A protein surface that mixes greasy side chains, exposed backbone and opposite charges asks a binder to do several kinds of chemistry in a small space. This site on a DUF1364 family protein posed that problem. One loop offered a valine and a methionine beside two alanines of a helix, another exposed the backbone of a glycine, and a glutamate and an arginine sat one helical turn apart.

The target sequence was: MMLKAPVYRSSRWLAAVRSLECCVMCGRYGVQAAHRNEGKGMARKVDDCLTAALCPDCHREIDNGHGLTREERRQRMDAAIIETIAQLARRGLIRVE

The binder, a nanobody, started as: QLQLVETGGGLVKPGGSLRLSCVVSGFNLMFFFLAWVRQAPGKELEWVSSIDGVTGKTYYEDSVKGRFTISTDNAKNTLYLQMSSLKPEDTAVYYCARSRTRPVRDLGALDHWGQGTQVTVSS

Residues are numbered sequentially along each chain, rather than by an antibody scheme. All structures and effects described here came from computation, with nothing measured by experiment.

In the starting model, the binder's CDR1 laid F27, F31 and F32 over the target's V24, M25, C26, A79 and A80. CDR2 met the target helix around R76, and CDR3 reached the target loop at G67. Each candidate was made from the best design so far, called the baseline, and compared with it.

The R102Y variant, edited in CDR3, lost predicted affinity. The binder's R102 had formed a backbone-to-backbone hydrogen bond with the target's G67, and with tyrosine there the model could not place the binder reliably. Tyrosine has the same backbone groups, so its rigid ring may have been harder to accommodate than a flexible arginine.

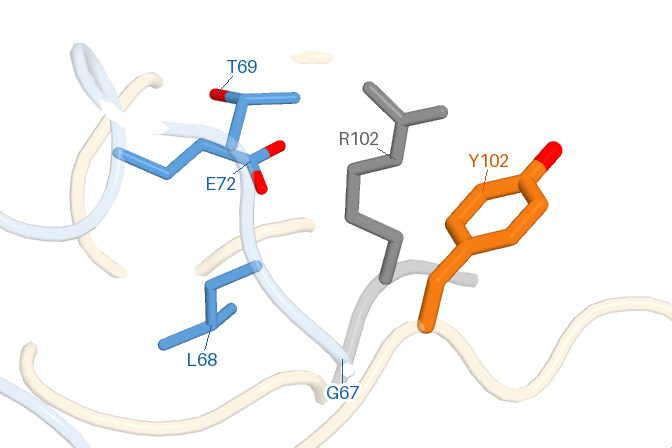
R102Y near target G67, L68, T69 and E72, with the old side chain in gray, the new one in orange and target residues in blue. These views use one predicted model apiece and draw its polar contacts as dashes; the text goes by what most predictions agree on, which may be fewer bonds.

With D52Y engineered into CDR2, the target was predicted to find the binder an essentially unchanged partner. The binder's D52 had made a salt bridge with target R76 while sitting near the like charge of E72. Tyrosine instead leaned on E72 and hydrogen-bonded to its backbone. Elsewhere, binder R100 gained polar contacts while F32 and F33 lost packing. The trades appeared to cancel, and the edit was not kept.

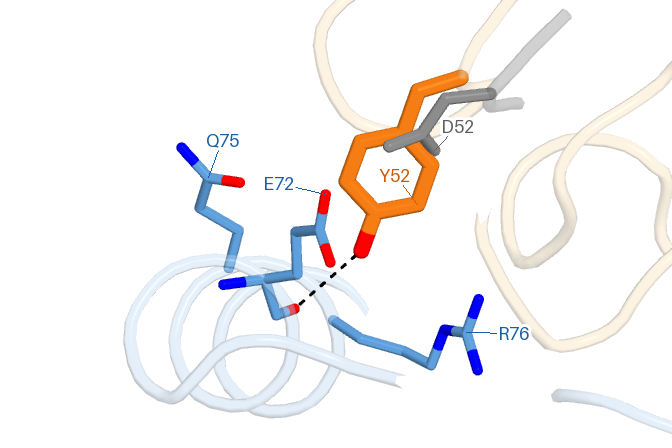
D52Y beside target E72, Q75 and R76.

Given N28W in CDR1 and R102L in CDR3, the model expected greatly diminished binding. Both original residues had paired their backbones with the target's, N28 at M25 and R102 at G67. No dependable arrangement of the complex emerged. Hydrophobic replacements might have disturbed either anchor, but their effects could not be separated.

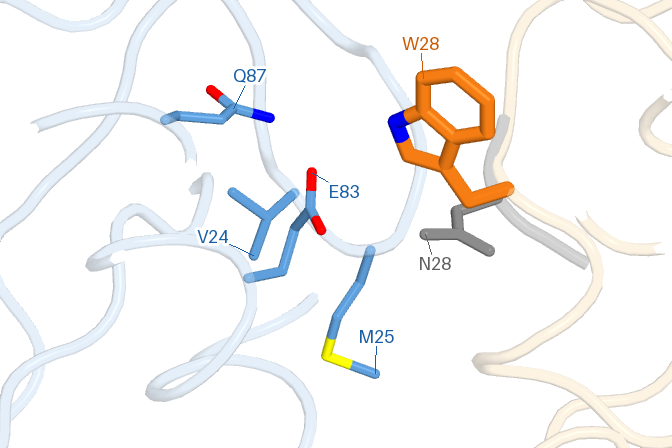
N28W with target V24, M25, E83 and Q87.

When the binder took on F33I in CDR1, its modelled engagement with the target was preserved. The phenylalanine had rested against target L68 and R76, which the smaller isoleucine only grazed. That suggested the ring's packing contributed little here. With nothing gained, the baseline kept F33.

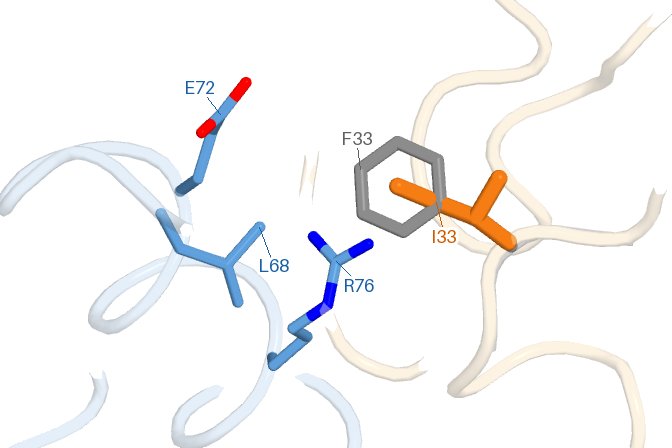
F33I beside target L68, E72 and R76.

Against the baseline, V54D in CDR2 was predicted to leave a far poorer binder. Valine had nestled against Q75 and R76 of the target helix, and the variant could not be positioned with confidence. An aspartate near an arginine can look attractive, but burying a carboxylate strips away its water. That cost, or repulsion from the binder's own D52, may have outweighed any attraction.

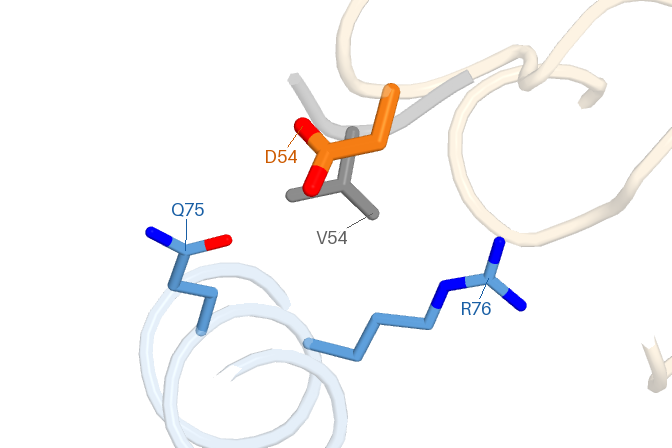
V54D next to target Q75 and R76.

The CDR1 substitutions F31L and F33V sharply reduced predicted affinity. Binder F31 had spanned the target's nonpolar V24, M25, A79 and A80, while F33 lay against L68 and R76. Without the two rings, the binding geometry was uncertain. Since shrinking F33 to isoleucine had been tolerated, F31L was the likelier cause, though it was not tested alone.

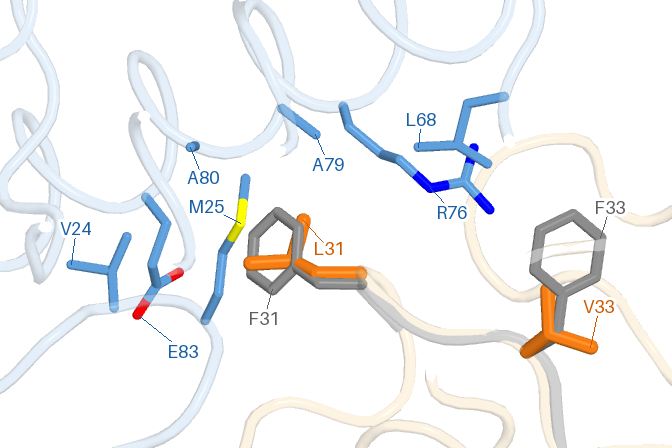
F31L and F33V laid onto the earlier design's pose, with target V24, M25, L68, R76, A79 and A80.

The variant carrying F27M and F31W, both in CDR1, lost computed affinity. Binder F27 had covered target C26, next to the patch under F31, and the model found no trustworthy fit for the new pair. Both replacements were hydrophobic, which suggested that this surface cared about shape as well as greasiness.

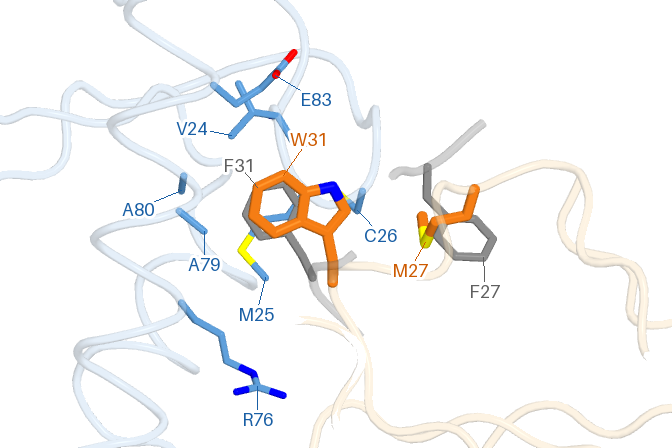
F31W and F27M around target V24, M25, C26, A79 and A80.

With V54L built into CDR2, the target was expected to find the binder a tighter partner. Leucine packed against the same target residues as valine, Q75 and R76, while binder F33 gave up its contact with R76. The longer nonpolar side chain plausibly fitted better along the carbon-rich stems of those two polar residues. V54L entered the baseline.

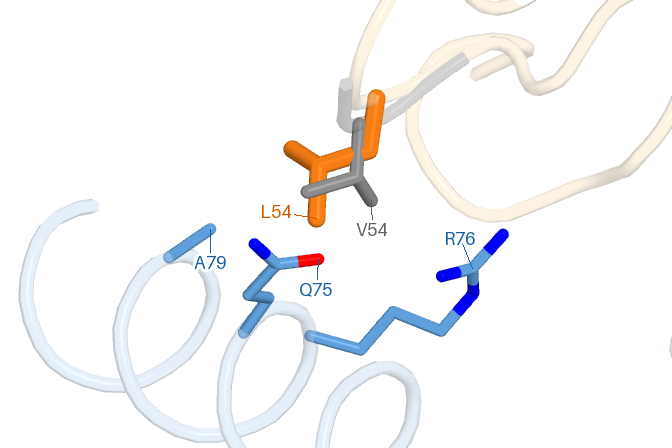
V54L beside target Q75, R76 and A79.

Given N28F in CDR1 and T101V in CDR3, the model anticipated diminished binding. Binder F28 lost the backbone hydrogen bond to target M25 and merely brushed V24, M25 and E83, while F31 slipped off V24. Binder T101 had touched both E61 and G67 of the target in this baseline, but valine, lacking the hydroxyl, kept only G67. Either loss could have mattered.

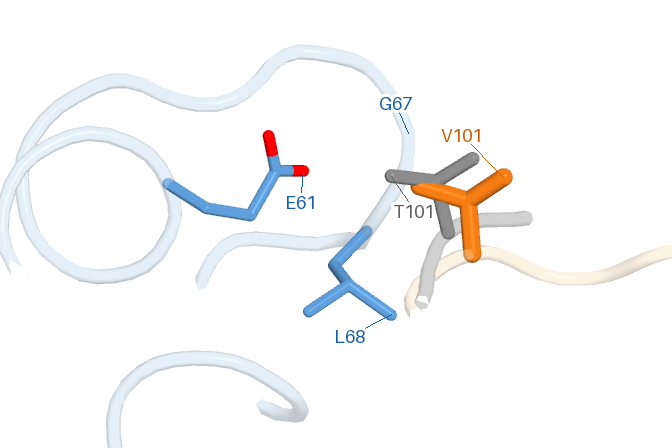
T101V near target E61, G67 and L68.

Once the binder took on F31M in CDR1 and R100N in CDR3, its predicted engagement was severely impaired. The edits removed the ring from the target's nonpolar patch and a positive side chain that had lain against target E61. The resulting complex was too uncertain to show which change did the damage.

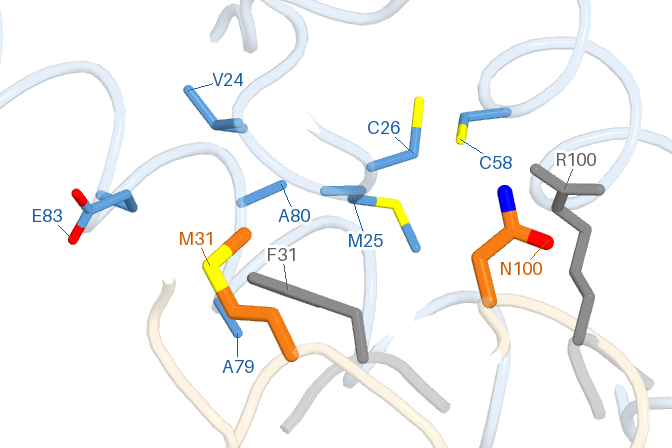
F31M and R100N with target V24, M25, C26, C58, A79 and A80.

Compared with the baseline, R102L alone was predicted to make a poorer binder. Here the binder's R102 had a salt bridge to target E72 as well as its backbone bond to G67. Leucine made neither and scarcely reached G67. A polar side chain might therefore have helped hold this stretch of CDR3 where the backbones could pair.

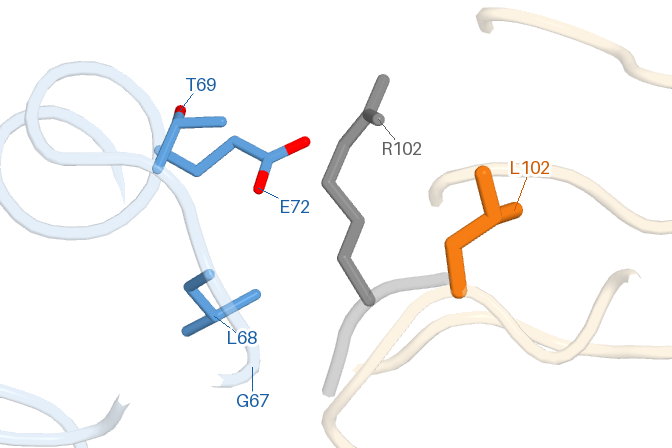
R102L among target G67, L68, T69 and E72.

The neighboring CDR3 substitutions R102N and P103N greatly enhanced predicted affinity. Binder N102 kept the backbone bond to target G67, packed against L68 and E72, and hydrogen-bonded to E72, a natural partner for an amide. Farther away, binder F31 gained a backbone hydrogen bond to target R76. Position 103 made no lasting target contact before or after, although removing proline might have let the loop settle differently. The edits shared the credit, and both joined the baseline.

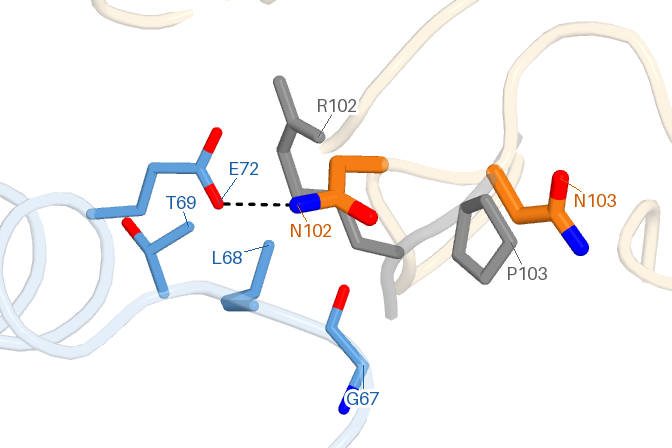
R102N and P103N with target G67, L68, T69 and E72.

The CDR1 variant with N28M and F31V lost a great deal of predicted affinity. Binder N28 had supplied the backbone bond to target M25, and F31 by now touched target R76 as well as the four nonpolar residues. The model did not settle on a credible placement. A short, branched valine probably could not span that patch, though N28M may also have contributed.

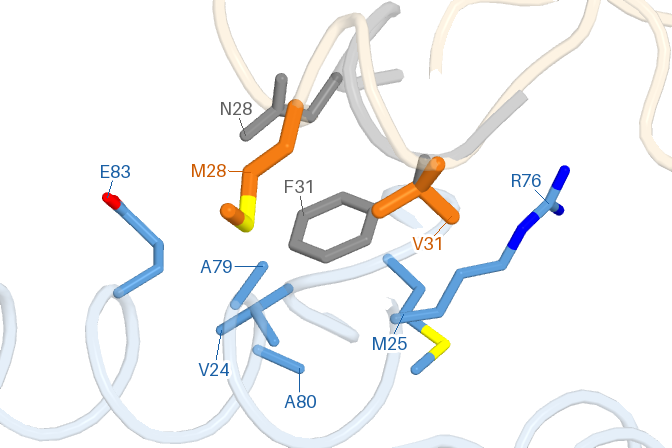
F31V and N28M near target V24, M25, R76, A79 and A80.

With G26P and L34M engineered into CDR1, the target was predicted to find the binder a tighter partner. Binder G26 had only skimmed target C26 and G27, whereas proline settled against G27. Its ring adds surface and restricts the backbone, either of which might have helped. Position 34 had no consistent target contact with either side chain. Both edits were carried forward.

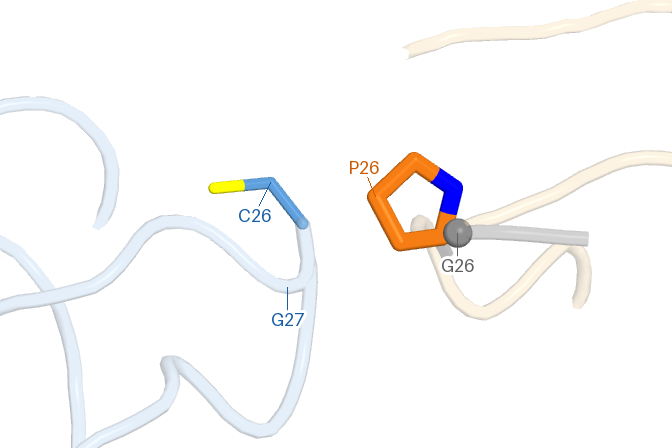
G26P beside target C26 and G27.

Given F27I and F32G in CDR1, the model expected much weaker binding. Binder I27 still packed against target M25 and C26, but glycine abandoned the contacts F32 had made with that pair. Binder N28 lost its backbone bond to M25, P26 left target G27, and F31 left V24. New contacts elsewhere, including a hydrogen bond from binder R98 to the M25 backbone, did not compensate. One or both rings apparently helped seat the whole loop.

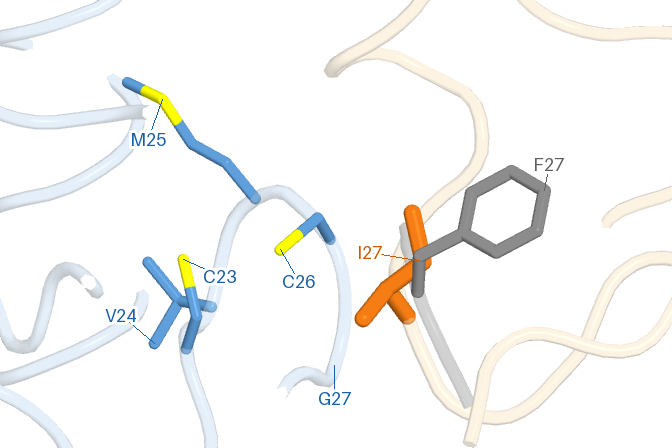
F27I with target C23 through G27, the old binder laid onto the new pose.

When the binder took on D52R in CDR2 and N102L in CDR3, its computed engagement was badly impaired. Binder R52 formed a salt bridge with target E72 in place of the old one with R76. L102 still lay against target L68 and E72 but lost both hydrogen bonds, and binder F31 and F32 also shed packing. Relieving a charge repulsion was evidently not enough to offset the accompanying changes.

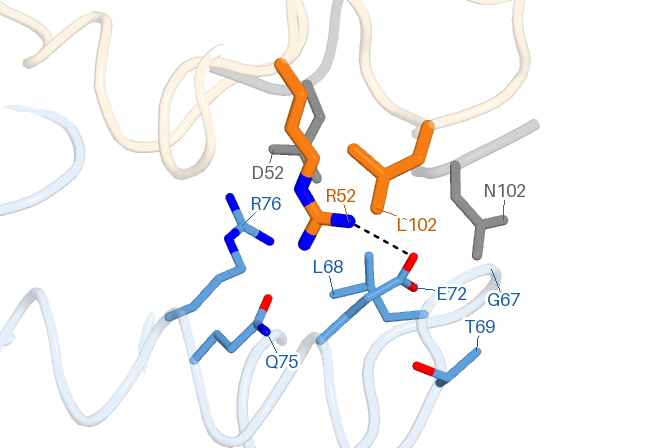
N102L and D52R with target G67, L68, E72, Q75 and R76.

Set against the baseline, the CDR1 reversion M34L was predicted to leave the binder about the same. Neither residue engaged the target steadily. This pointed to G26P as the source of the earlier paired gain, although the baseline retained M34.

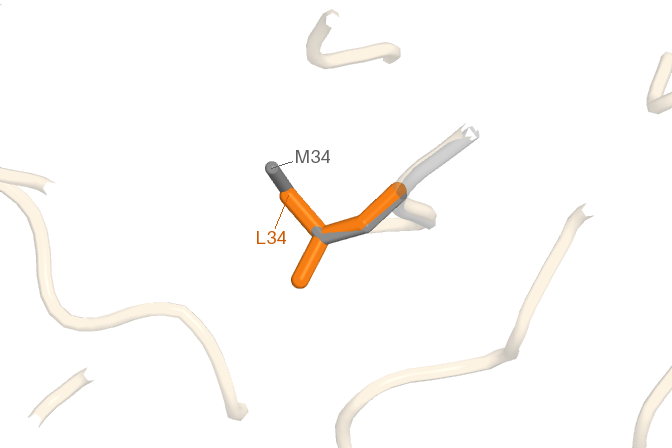
M34L, with no target residue close enough to be drawn.

The CDR1 substitutions P26G and F33Y were together roughly neutral for predicted affinity. Glycine went back to grazing target C26 and G27. Tyrosine kept the contact with target L68 and added a hydrogen bond to E72, while binder R100 gained a salt bridge with target E61. Those additions may have balanced the loss of proline, or each effect may have been small. Neither edit was adopted.

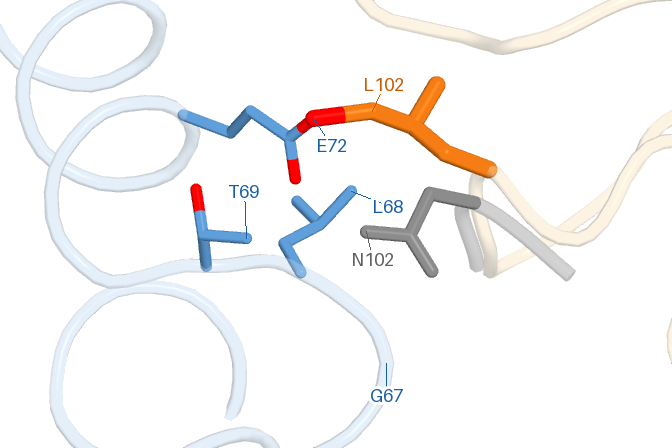
N102L near target G67, L68, T69 and E72.



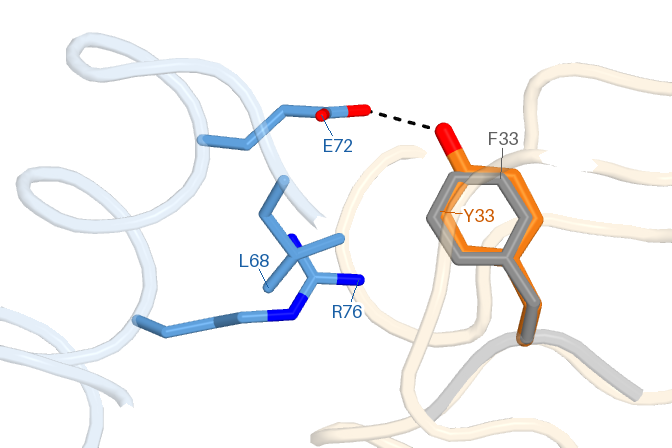
F33Y beside target L68, E72 and R76.

One other candidate, run just before that pair on the same baseline, combined F32W in CDR1 with N102L in CDR3, and it lost a large amount of predicted affinity. Binder W32 stayed on target C26 and traded packing against M25 for a hydrogen bond to its backbone. L102 kept only its packing against target E72, and binder F31 lost its packing on R76. The missing hydrogen bonds at position 102 echoed the other leucine variants, but the larger ring at 32 could have shared the blame.

The best design overall carried G26P, L34M, V54L, R102N and P103N. It was predicted to bind far better than the start, with a confidently modelled interface.

Its sequence was: QLQLVETGGGLVKPGGSLRLSCVVSPFNLMFFFMAWVRQAPGKELEWVSSIDGLTGKTYYEDSVKGRFTISTDNAKNTLYLQMSSLKPEDTAVYYCARSRTNNVRDLGALDHWGQGTQVTVSS

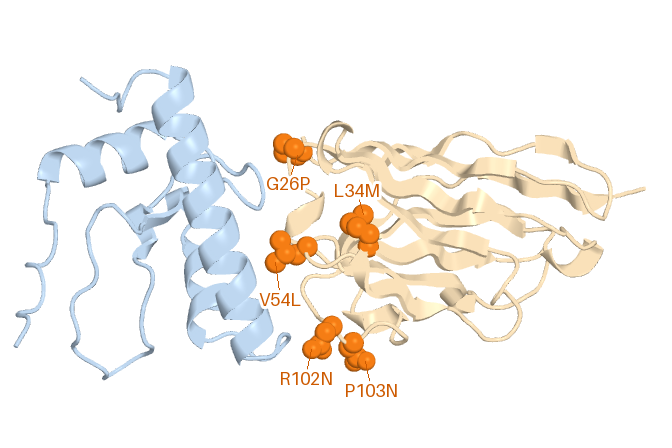
The whole final complex, with the target in pale blue, the binder in pale orange and side chains that differ from the start as orange spheres.

The predictions favored a binder that covered the target's nonpolar patch with phenylalanines: F31 across V24, M25, A79 and A80, F32 on M25 and C26, and F27 on C26. Beside them, they favored N28 with its backbone bond to target M25. Every candidate that altered one of these four binder positions fared worse, whether the side chain grew or shrank, although each carried two edits. Proline at binder position 26 was a probable help, while positions 33 and 34 were more forgiving.

Along the target helix, the model preferred a nonpolar side chain at binder position 54, with leucine ahead of valine and aspartate one to avoid. Position 52 could carry either aspartate facing target R76 or tyrosine against E72. At binder position 102, the predictions favored a polar residue able to engage target E72 while keeping the backbone bond to G67, best seen with asparagine accompanied by N103. Leucine and tyrosine were disfavored there, and no candidate seen to lose a backbone bond to target M25 or G67 made up for it with other contacts.